Interviewer: The target is 6,7-dimethyl-8-ribityllumazine synthase from Clostridium algidicarnis: MKILQGKLLGRGIKIGIVVSALNKEIALELLSGTLEALKKHGIKDEYIAVAWVPSDIEIPLVAKKMANNEMYDAVICLGVITKGSISYFDYVCLEVCKAISVVSLSAEKPVINGILITNTIEEAIEKSRIASENNGYNAAIKAMEMVNLLDII

The starting antibody Fv, numbered sequentially along each chain, is: VH: QVHLVQSGAEVKEPGSSVTVSCKASGGSFSSAAYSWVRQAPGQGLEWMGGIDLLVGYATSAQRFQGRVTFTADESTTTVYMDLSSLRSDDTAVYYCARGTREYDERTGSLTLLRFESWGQGTLVTVSS VL: EIVMTQSPATLSLSSGERATLSCRASRSVGRFLAWYQQKPGQAPRLLIYDASNRATGFSARFAGSGSGTEFTLTISSLQSEDSAIYYCQQNLLPLTYTFGQGTKVEIK

Predicted complex (target, then binder):
């Protein structure tokens, strides 16, 4: 039995990051989590590009442009979606998450969904302050593991 | 141990500008956030704004928007505050303060936004 | 903007007494509150972070407590070197900080 697992090593990996400006203070905490994780595992600032978009709905378009750009080995999507009306919340979450998955499959490249989805703003704030709950930190881990996994398949 | 050294006291005319520098040593420059806090004579502490070098973002408190700019020079490990259109009520001691953005493996905490290190303060006097 | 309100404005006590300083936030800041000590002619010094964690170099006489909107700094046996102004500061989100107006602690 051969077990394939991507190593948590960032050296030489080039990352595109798409960040929604909606709930910008929380989005900055997600970005901080992503950058801390990438830095901890050896990714230099010159290998990272950050693109800000107006809201979560705009994330998939920019993620697609970055994923199709050969200079990036992976794309990380960051944003905050909190519960409003049940229809609106579910609709935005479904549309954005599905679009991110489609971009990843189409580009044959890791496009990681690091969007923090919570019932309240207060929950989002608290989760963004803890590494194990910070979707940005976890998205960076996944991106590095996925790049390295795809390299050995 | 981080050490912050600020530029010297200044006397300015109303309507002019001032730049206060804050040189950091003894820590990672690019993984920290730097805030500026002023204290008018006999008054409390007032946060003015700052620059977060990890995420590459600068902002100011609303009352200073349009008048203050925060910059950094990595080659000299120095952060700067530029305050323009000075008024007599801008007379204060201006402190730089460093907040760490450090991952603590034991607690799992990120982004410890507290002012652990402070500069000695810079008195800016705006003559009336 | 999150308004931080401290009370009392001045606390005058004898050496050895217990000092209790209050800080109230206009909305919940969770546990993301710091306390600073400032002595005359000096920069502020971090005393308590995350509501209850004591910074390096401070005696166990200092204790912080609280969460949400109500916070307390306690000095269990007041010493002459504790005479200072104490500020609370919320740090809920990056680059949105506010300070309380300060509580002056004096030894009679």
């Amino acid at each position: 039995m051969k077990i394939l697992q991507g190593k948590l090593l960032g050296r030489g990996i080039k990352i595109g990051i798409v960040v929604s400006a909606l709930n910008k203070e929380i989005a900055l905490e997600l970005l901080s989590g992503t950058l801390e994780a990438l830095k901890k595992h050896g990714i230099k600032d010159e290998y990272i590009a950050v693109a800000w978009v107006p809201s979560d709905i705009e994330i998939p378009l920019v993620a697609k442009k970055m994923a199709n750009n050969e200079m990036y080995d992976a794309v990380i999507c960051l944003g905050v979606i909190t519960k409003g009306s049940i229809s609106y919340f579910d609709y935005v979450c479904l549309e954005v998450c599905k679009a991110i998955s489609v971009v990843s499959l189409s580009a044959e490249k890791p496009v990681i969904n690091g969007i923090l989805i919570t019932n309240t703003i207060e929950e989002a704030i608290e989760k963004s302050r803890i590494a194990s709950e910070n979707n940005g930190y976890n998205a960076a881990i996944k991106a590095m593991e996925m790049v390295n996994l795809l390299d050995i398949i | 141990q981080v050490h912050l050294v600020q530029s010297g006291a200044e006397v300015k005319e109303p309507g002019s500008s001032v730049t206060v520098s804050c040189k950091a040593s003894g820590g990672s420059f690019s993984s920290a956030a730097y805030s500026w806090v002023r204290q008018a004579p006999g008054q409390g502490l007032e946060w003015m704004g700052g620059i977060d070098l990890l995420v590459g973002y600068a902002t100011s408190a609303q009352r200073f928007q349009g008048r203050v700019t925060f910059t950094a020079d990595e080659s000299t490990t120095t952060v700067y505050m530029d305050l323009s259109s000075l008024r007599s009520d801008d007379t204060a001691v201006y402190y730089c303060a460093r907040g760490t953005r450090e991952y603590d493996e034991r607690t799992g905490s990120l982004t410890l936004l507290r002012f652990e290190s402070w500069g000695q303060g810079t008195l800016v006097t705006v003559s009336s | 903007e999150i308004v931080m309100t401290q009370s009392p404005a001045t606390l005058s006590l004898s050496s050895g007494e217990r000092a209790t300083l209050s800080c109230r936030a206009s909305r919940s800041v969770g546990r993301f509150l710091a306390w600073y000590q400032q002595k005359p002619g000096q920069a502020p010094r971090l005393l308590i972070y995350d509501a209850s964690n004591r910074a390096t170099g401070f005696s166990a006489r200092f204790a912080g407590s609280g969460s949400g909107t109500e916070f307390t700094l306690t000095i269990s046996s007041l010493q002459s070197e504790d005479s200072a102004i104490y500020y609370c500061q919320q740090n809920l989100l990056p680059l949105t900080y506010t300070f309380g107006q300060g509580t002056k602690v004096e030894i009679k």

Designer: Every structure here, and every verdict on binding, is computed rather than measured.

Interviewer: What happens with tryptophan in place of VH Tyr57, in CDR-H2, and histidine in place of VH Arg101, in CDR-H3?

Designer: Predicted affinity is far lower. Tyr57 rests on target Lys24 and Leu28, and Arg101 hydrogen-bonds to target Ser32. The variant has no reliable modelled placement, so neither substitution can be singled out.

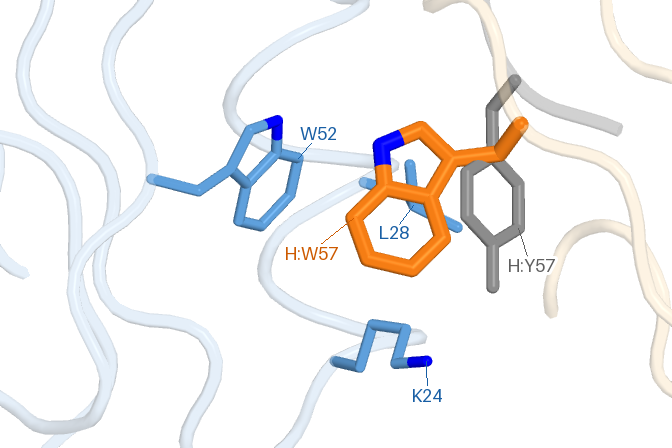
Tryptophan in place of VH Tyr57 near target Lys24 and Leu28, with the old side chain gray, the new one orange and target residues blue. Only one of the repeated predictions is pictured each time, with dashes for its possible hydrogen bonds; the text follows the consensus of the predictions, so the two can differ.

Interviewer: And lysine in place of VH Glu102, with leucine in place of VH Tyr103?

Designer: The pair is predicted to be harmless, but no gain. Position 102 makes no lasting contact with either charge. Tyr103 lies against target Ala131, whereas leucine only grazes that residue, Lys40 and Tyr137. The starting design remains the current lead.

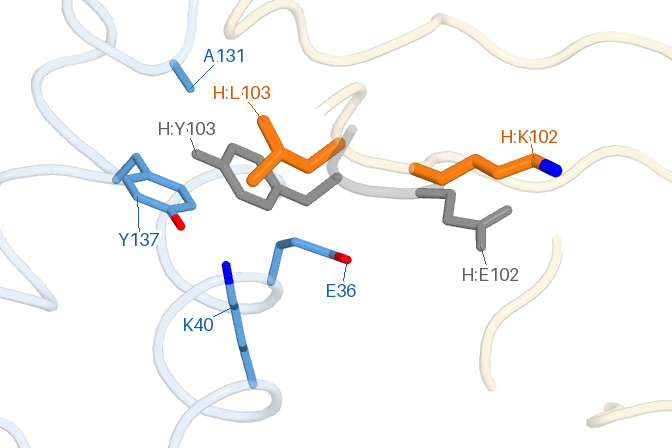
Leucine in place of VH Tyr103 and lysine in place of VH Glu102, with target Lys40, Ala131 and Tyr137.

Interviewer: Further along CDR-H3, what about valine in place of VH Thr111 and isoleucine in place of VH Leu112?

Designer: Predicted binding is about level, so neither is kept. Valine loses threonine's contact with target Glu29, while isoleucine gains one with target Arg129. The two may cancel.

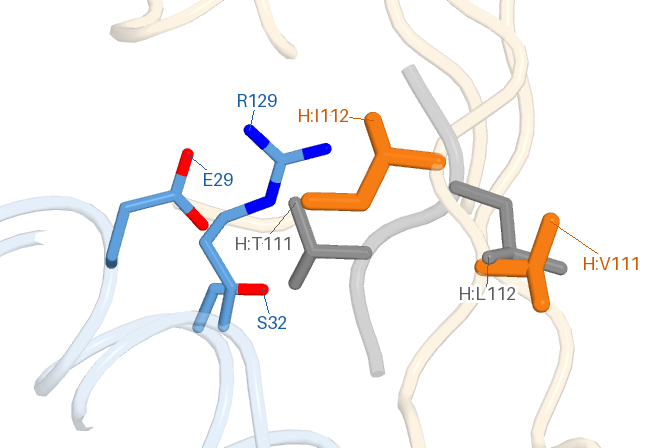
Isoleucine in place of VH Leu112 and valine in place of VH Thr111, with target Glu29 and Arg129.

Interviewer: Next is arginine in place of VH Leu110, with asparagine in place of VL Ser28, in CDR-L1.

Designer: This comes out ahead in the prediction and becomes the current lead. The contacts hardly explain why. Leucine sits against target Ala131 and Tyr137, arginine merely brushes target Arg129, and VL position 28 stays out of contact. VH Tyr103 does gain target Glu36, so the loop may settle differently.

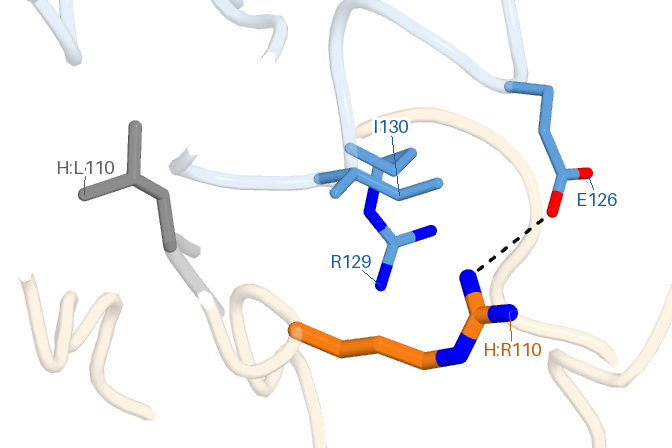
Arginine in place of VH Leu110 near target Glu126, Arg129 and Ile130, with the old binder overlaid on the new pose.

Interviewer: How about asparagine in place of VH Tyr57, isoleucine in place of VH Thr111 and isoleucine in place of VL Leu92, in CDR-L3?

Designer: Together they are expected to hurt. Asparagine scarcely reaches target Leu28, where tyrosine's ring covers both Leu28 and Lys24. In the current lead, Thr111 hydrogen-bonds to target Arg129, and isoleucine loses that. VL Ile92 preserves leucine's contacts with target Ile125 and Arg129, so the VH substitutions are the likelier cause.

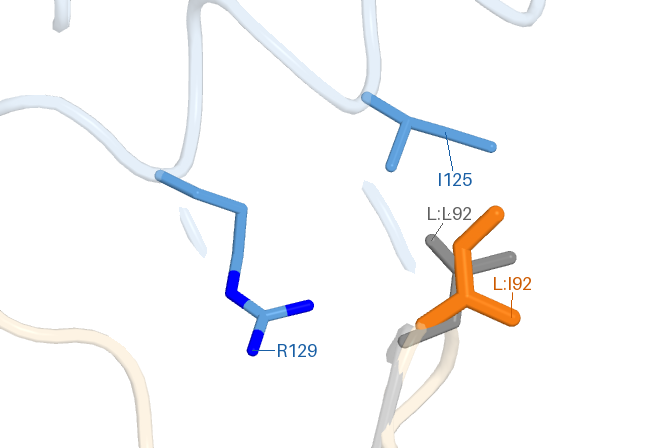
Isoleucine in place of VL Leu92, with target Ile125 and Arg129.

Interviewer: What of asparagine in place of VH Arg110 and aspartate in place of VH Leu113?

Designer: They are predicted to weaken binding. Asn110 turns a glancing contact with target Arg129 into a backbone hydrogen bond. Asp113, however, gives up leucine's packing against Arg129 and puts a negative charge near target Glu29, which may outweigh that bond.

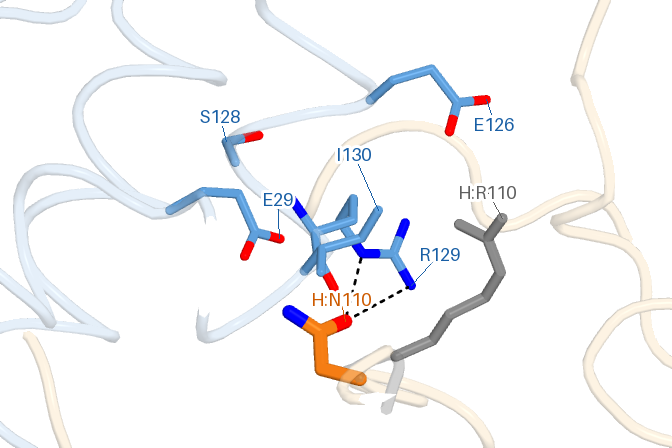
Asparagine in place of VH Arg110, with target Glu29, Ser128 and Arg129.

Interviewer: Then proline in place of VH Val55, in CDR-H2, and asparagine in place of VL Leu92?

Designer: That step falls far behind in the prediction. Valine nestles against Leu28, Leu31 and Ser32 on a target helix, while proline retains only Leu28. Asn92 keeps the backbone hydrogen bond to target Arg129 but no longer covers target Ile125. Losing two hydrophobic patches at once plausibly accounts for the drop.

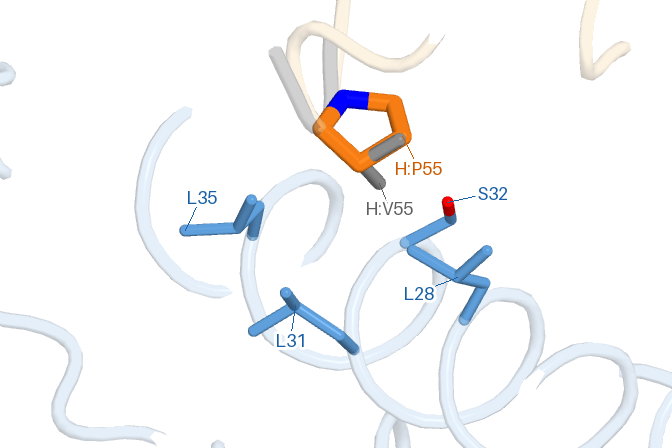
Proline in place of VH Val55, with target Leu28, Leu31 and Ser32.

Interviewer: And glycine in place of VH Arg101, with tyrosine in place of VH Glu105?

Designer: Predicted affinity is lower. Arg101 has a salt bridge to target Glu29 and a hydrogen bond to target Ser32, and glycine has no side chain to supply either. Glu105 hydrogen-bonds to target Tyr137, while its replacement finds no stable partner. Small gains elsewhere apparently fail to compensate.

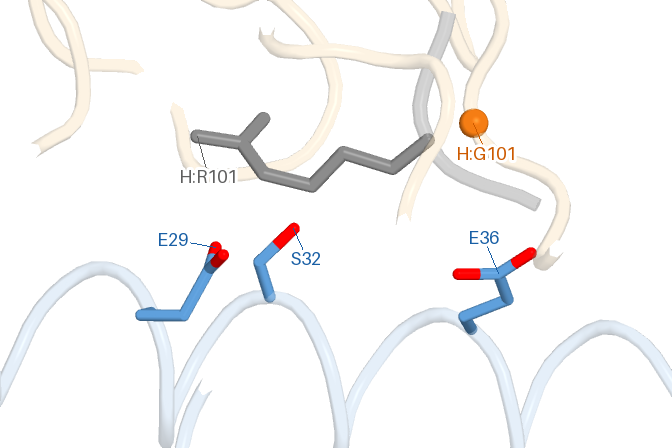
Glycine in place of VH Arg101, with target Glu29, Ser32 and Glu36.

Interviewer: What does phenylalanine do in place of both VH Tyr103 and VL Pro94, in CDR-L3?

Designer: The combination is predicted to strengthen binding, and both join the current lead. Proline touches only target Glu29, whereas Phe94 spreads across Glu25, Leu28 and Glu29. Phe103 keeps target Ala131 and Tyr137 but lets go of Gly33 and Glu36. The wider coverage at VL 94 is the more visible gain, though its effect is not isolated.

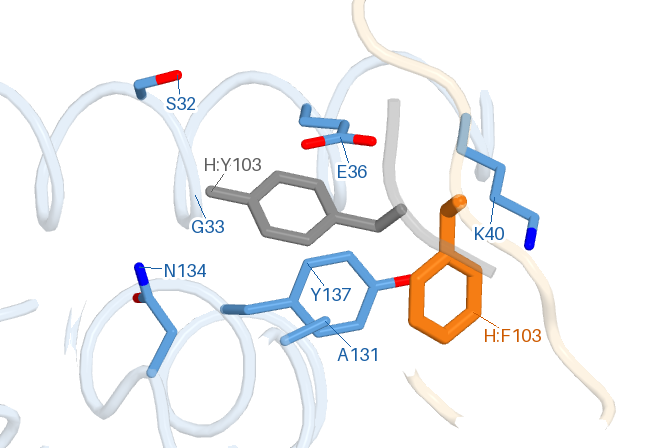
Phenylalanine in place of VH Tyr103, with target Gly33, Glu36, Ala131 and Tyr137.

Interviewer: Now take lysine in place of VH Tyr57 and histidine in place of VL Phe94.

Designer: These are predicted to be very harmful. Lysine still leans on target Leu28, as tyrosine does. Histidine, smaller and more polar than phenylalanine, loses target Glu25 and Leu28 and only skims Glu29. This stretch of helix seems to favor large rings, although either substitution could contribute.

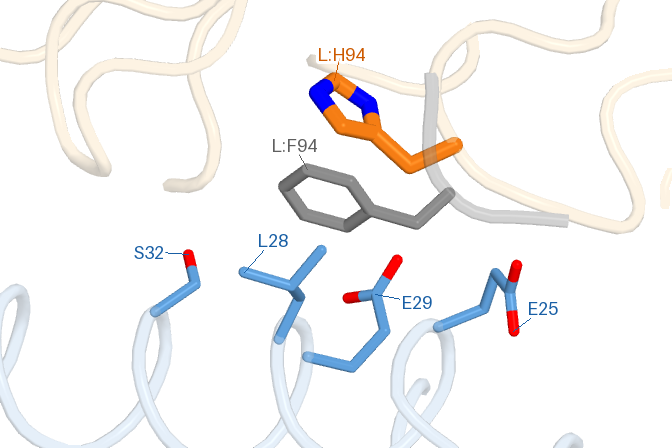
Histidine in place of VL Phe94, with target Glu25, Leu28 and Glu29.

Interviewer: What about glutamate in place of VH Leu113 and arginine in place of VL Phe32, in CDR-L1?

Designer: The pair is expected to hurt badly. Phe32 lies against target Glu126 and Arg129, and arginine there brings positive charge up to positive charge. VL Arg31 also loses its salt bridge to Glu126, and VL Asn91 its backbone hydrogen bond to Arg129. Position 113 only goes from faint contact to none, so repulsion at VL 32 is the likelier culprit.

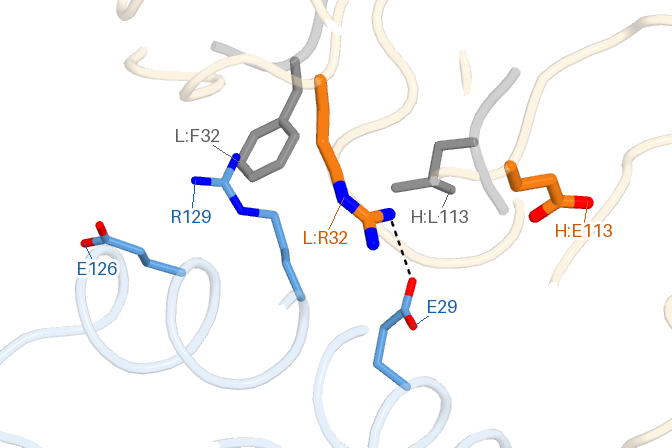
Arginine in place of VL Phe32 and glutamate in place of VH Leu113, with target Glu29, Glu126 and Arg129.

Interviewer: And threonine in place of VH Arg110, with isoleucine in place of VL Arg31?

Designer: The variant comes out behind in the prediction. In the current lead, Arg110 now forms salt bridges to target Glu29 and Glu36 and hydrogen bonds to Ser32 and Ser128. Short, neutral threonine makes none of these. Isoleucine likewise drops Arg31's salt bridge to target Glu126. Leaving those acidic residues without these partners probably explains it.

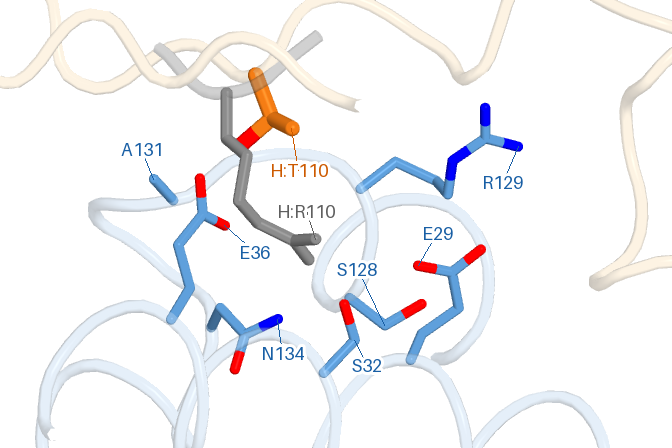
Threonine in place of VH Arg110, with target Glu29, Ser32, Glu36 and Ser128.

Interviewer: Suppose glutamate in place of VH Leu113 returns, this time with arginine in place of VH Thr111?

Designer: Predicted affinity is higher, and both are carried forward. Thr111 by now has no lasting contact. Arg111 takes over the salt bridges to target Glu29 and Glu36 from VH Arg110 and bonds backbone to backbone with target Arg129. Glu113 forms a salt bridge to Arg129, and VH Phe103 gains contacts too. Each new residue also sits near a like charge, Arg111 by Arg129 and Glu113 by Glu29, so they may work by balancing each other.

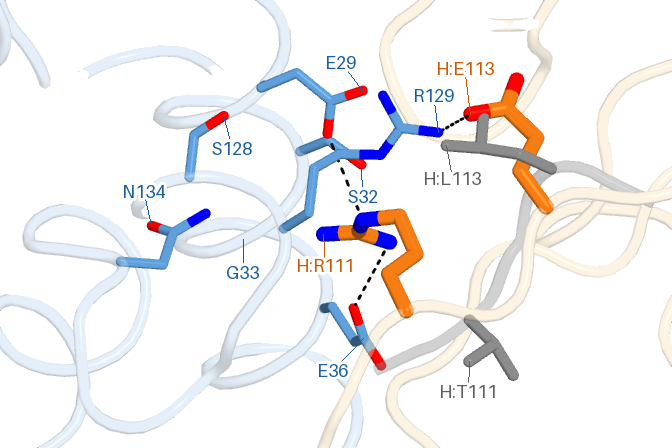
Arginine in place of VH Thr111 and glutamate in place of VH Leu113, with target Glu29, Glu36 and Arg129.

Interviewer: What about glutamine in place of VH Gly56, valine in place of VL Asn91 and tyrosine in place of VL Leu92?

Designer: The trio is predicted to be helpful and is kept, though the contacts say little about why. Both VL positions retain their backbone hydrogen bonds to target Arg129, and tyrosine covers target Ile125 as leucine does. Position 56 stays off the target, but its neighbors VH Val55 and Tyr57 regain target Leu28 and Lys24, respectively, perhaps through a shift in CDR-H2.

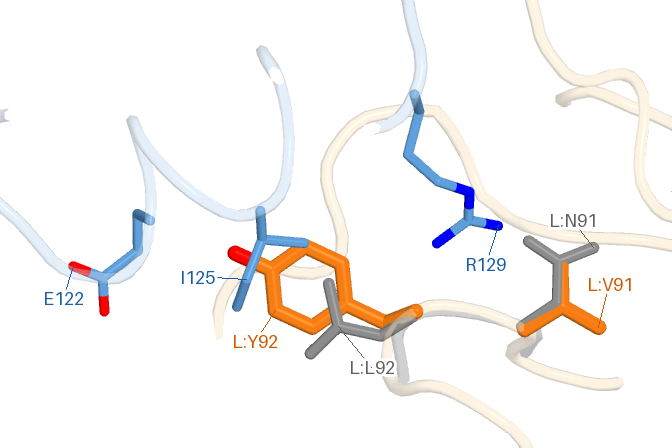
Tyrosine in place of VL Leu92 and valine in place of VL Asn91, with target Glu122, Ile125 and Arg129.

Interviewer: Which design is best overall?

Designer: That one, far ahead of the start in the prediction and with a confidently modelled interface: VH: QVHLVQSGAEVKEPGSSVTVSCKASGGSFSSAAYSWVRQAPGQGLEWMGGIDLLVQYATSAQRFQGRVTFTADESTTTVYMDLSSLRSDDTAVYYCARGTREFDERTGSRRLERFESWGQGTLVTVSS VL: EIVMTQSPATLSLSSGERATLSCRASRNVGRFLAWYQQKPGQAPRLLIYDASNRATGFSARFAGSGSGTEFTLTISSLQSEDSAIYYCQQVYLFLTYTFGQGTKVEIK

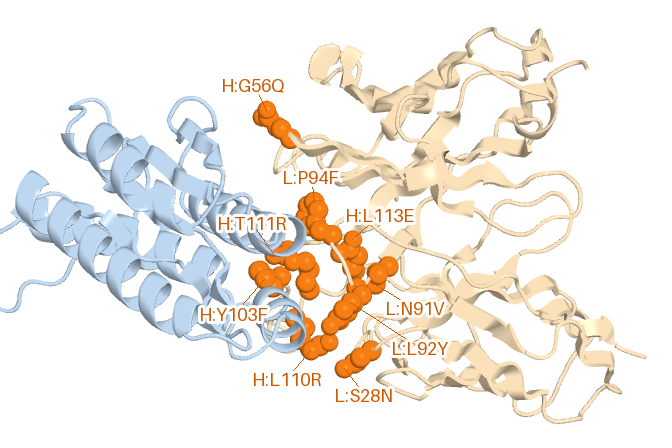
The whole final complex, with the target pale blue, the binder pale orange and side chains that differ from the start as orange spheres.

Interviewer: What does this target want from a binder?

Designer: The predictions favor hydrophobic cover along the target helix from Lys24 to Lys39, supplied by VH Leu54 and Val55 and the rings of VH Tyr57 and VL Phe94. They also favor arginines in CDR-H3 facing target Glu29 and Glu36, here VH Arg101 and Arg111, while VH Glu105 pairs with target Lys40.

Target Arg129 is the other hub, taking backbone hydrogen bonds from VL 91, VL 92 and VH 111, with VL Phe32 against it. Nearby, the predictions favor an aromatic ring at VH 103 over target Ala131 and Tyr137, and a bulky, largely nonpolar side chain at VL 92 over target Ile125.

They disfavor small or polar replacements on those hydrophobic patches, removing arginines that reach the target's glutamates, and positive charge at VL 32. An acidic residue at VH 113 is favored only alongside VH Arg111. Since every step combines substitutions, these single-position preferences remain inferences.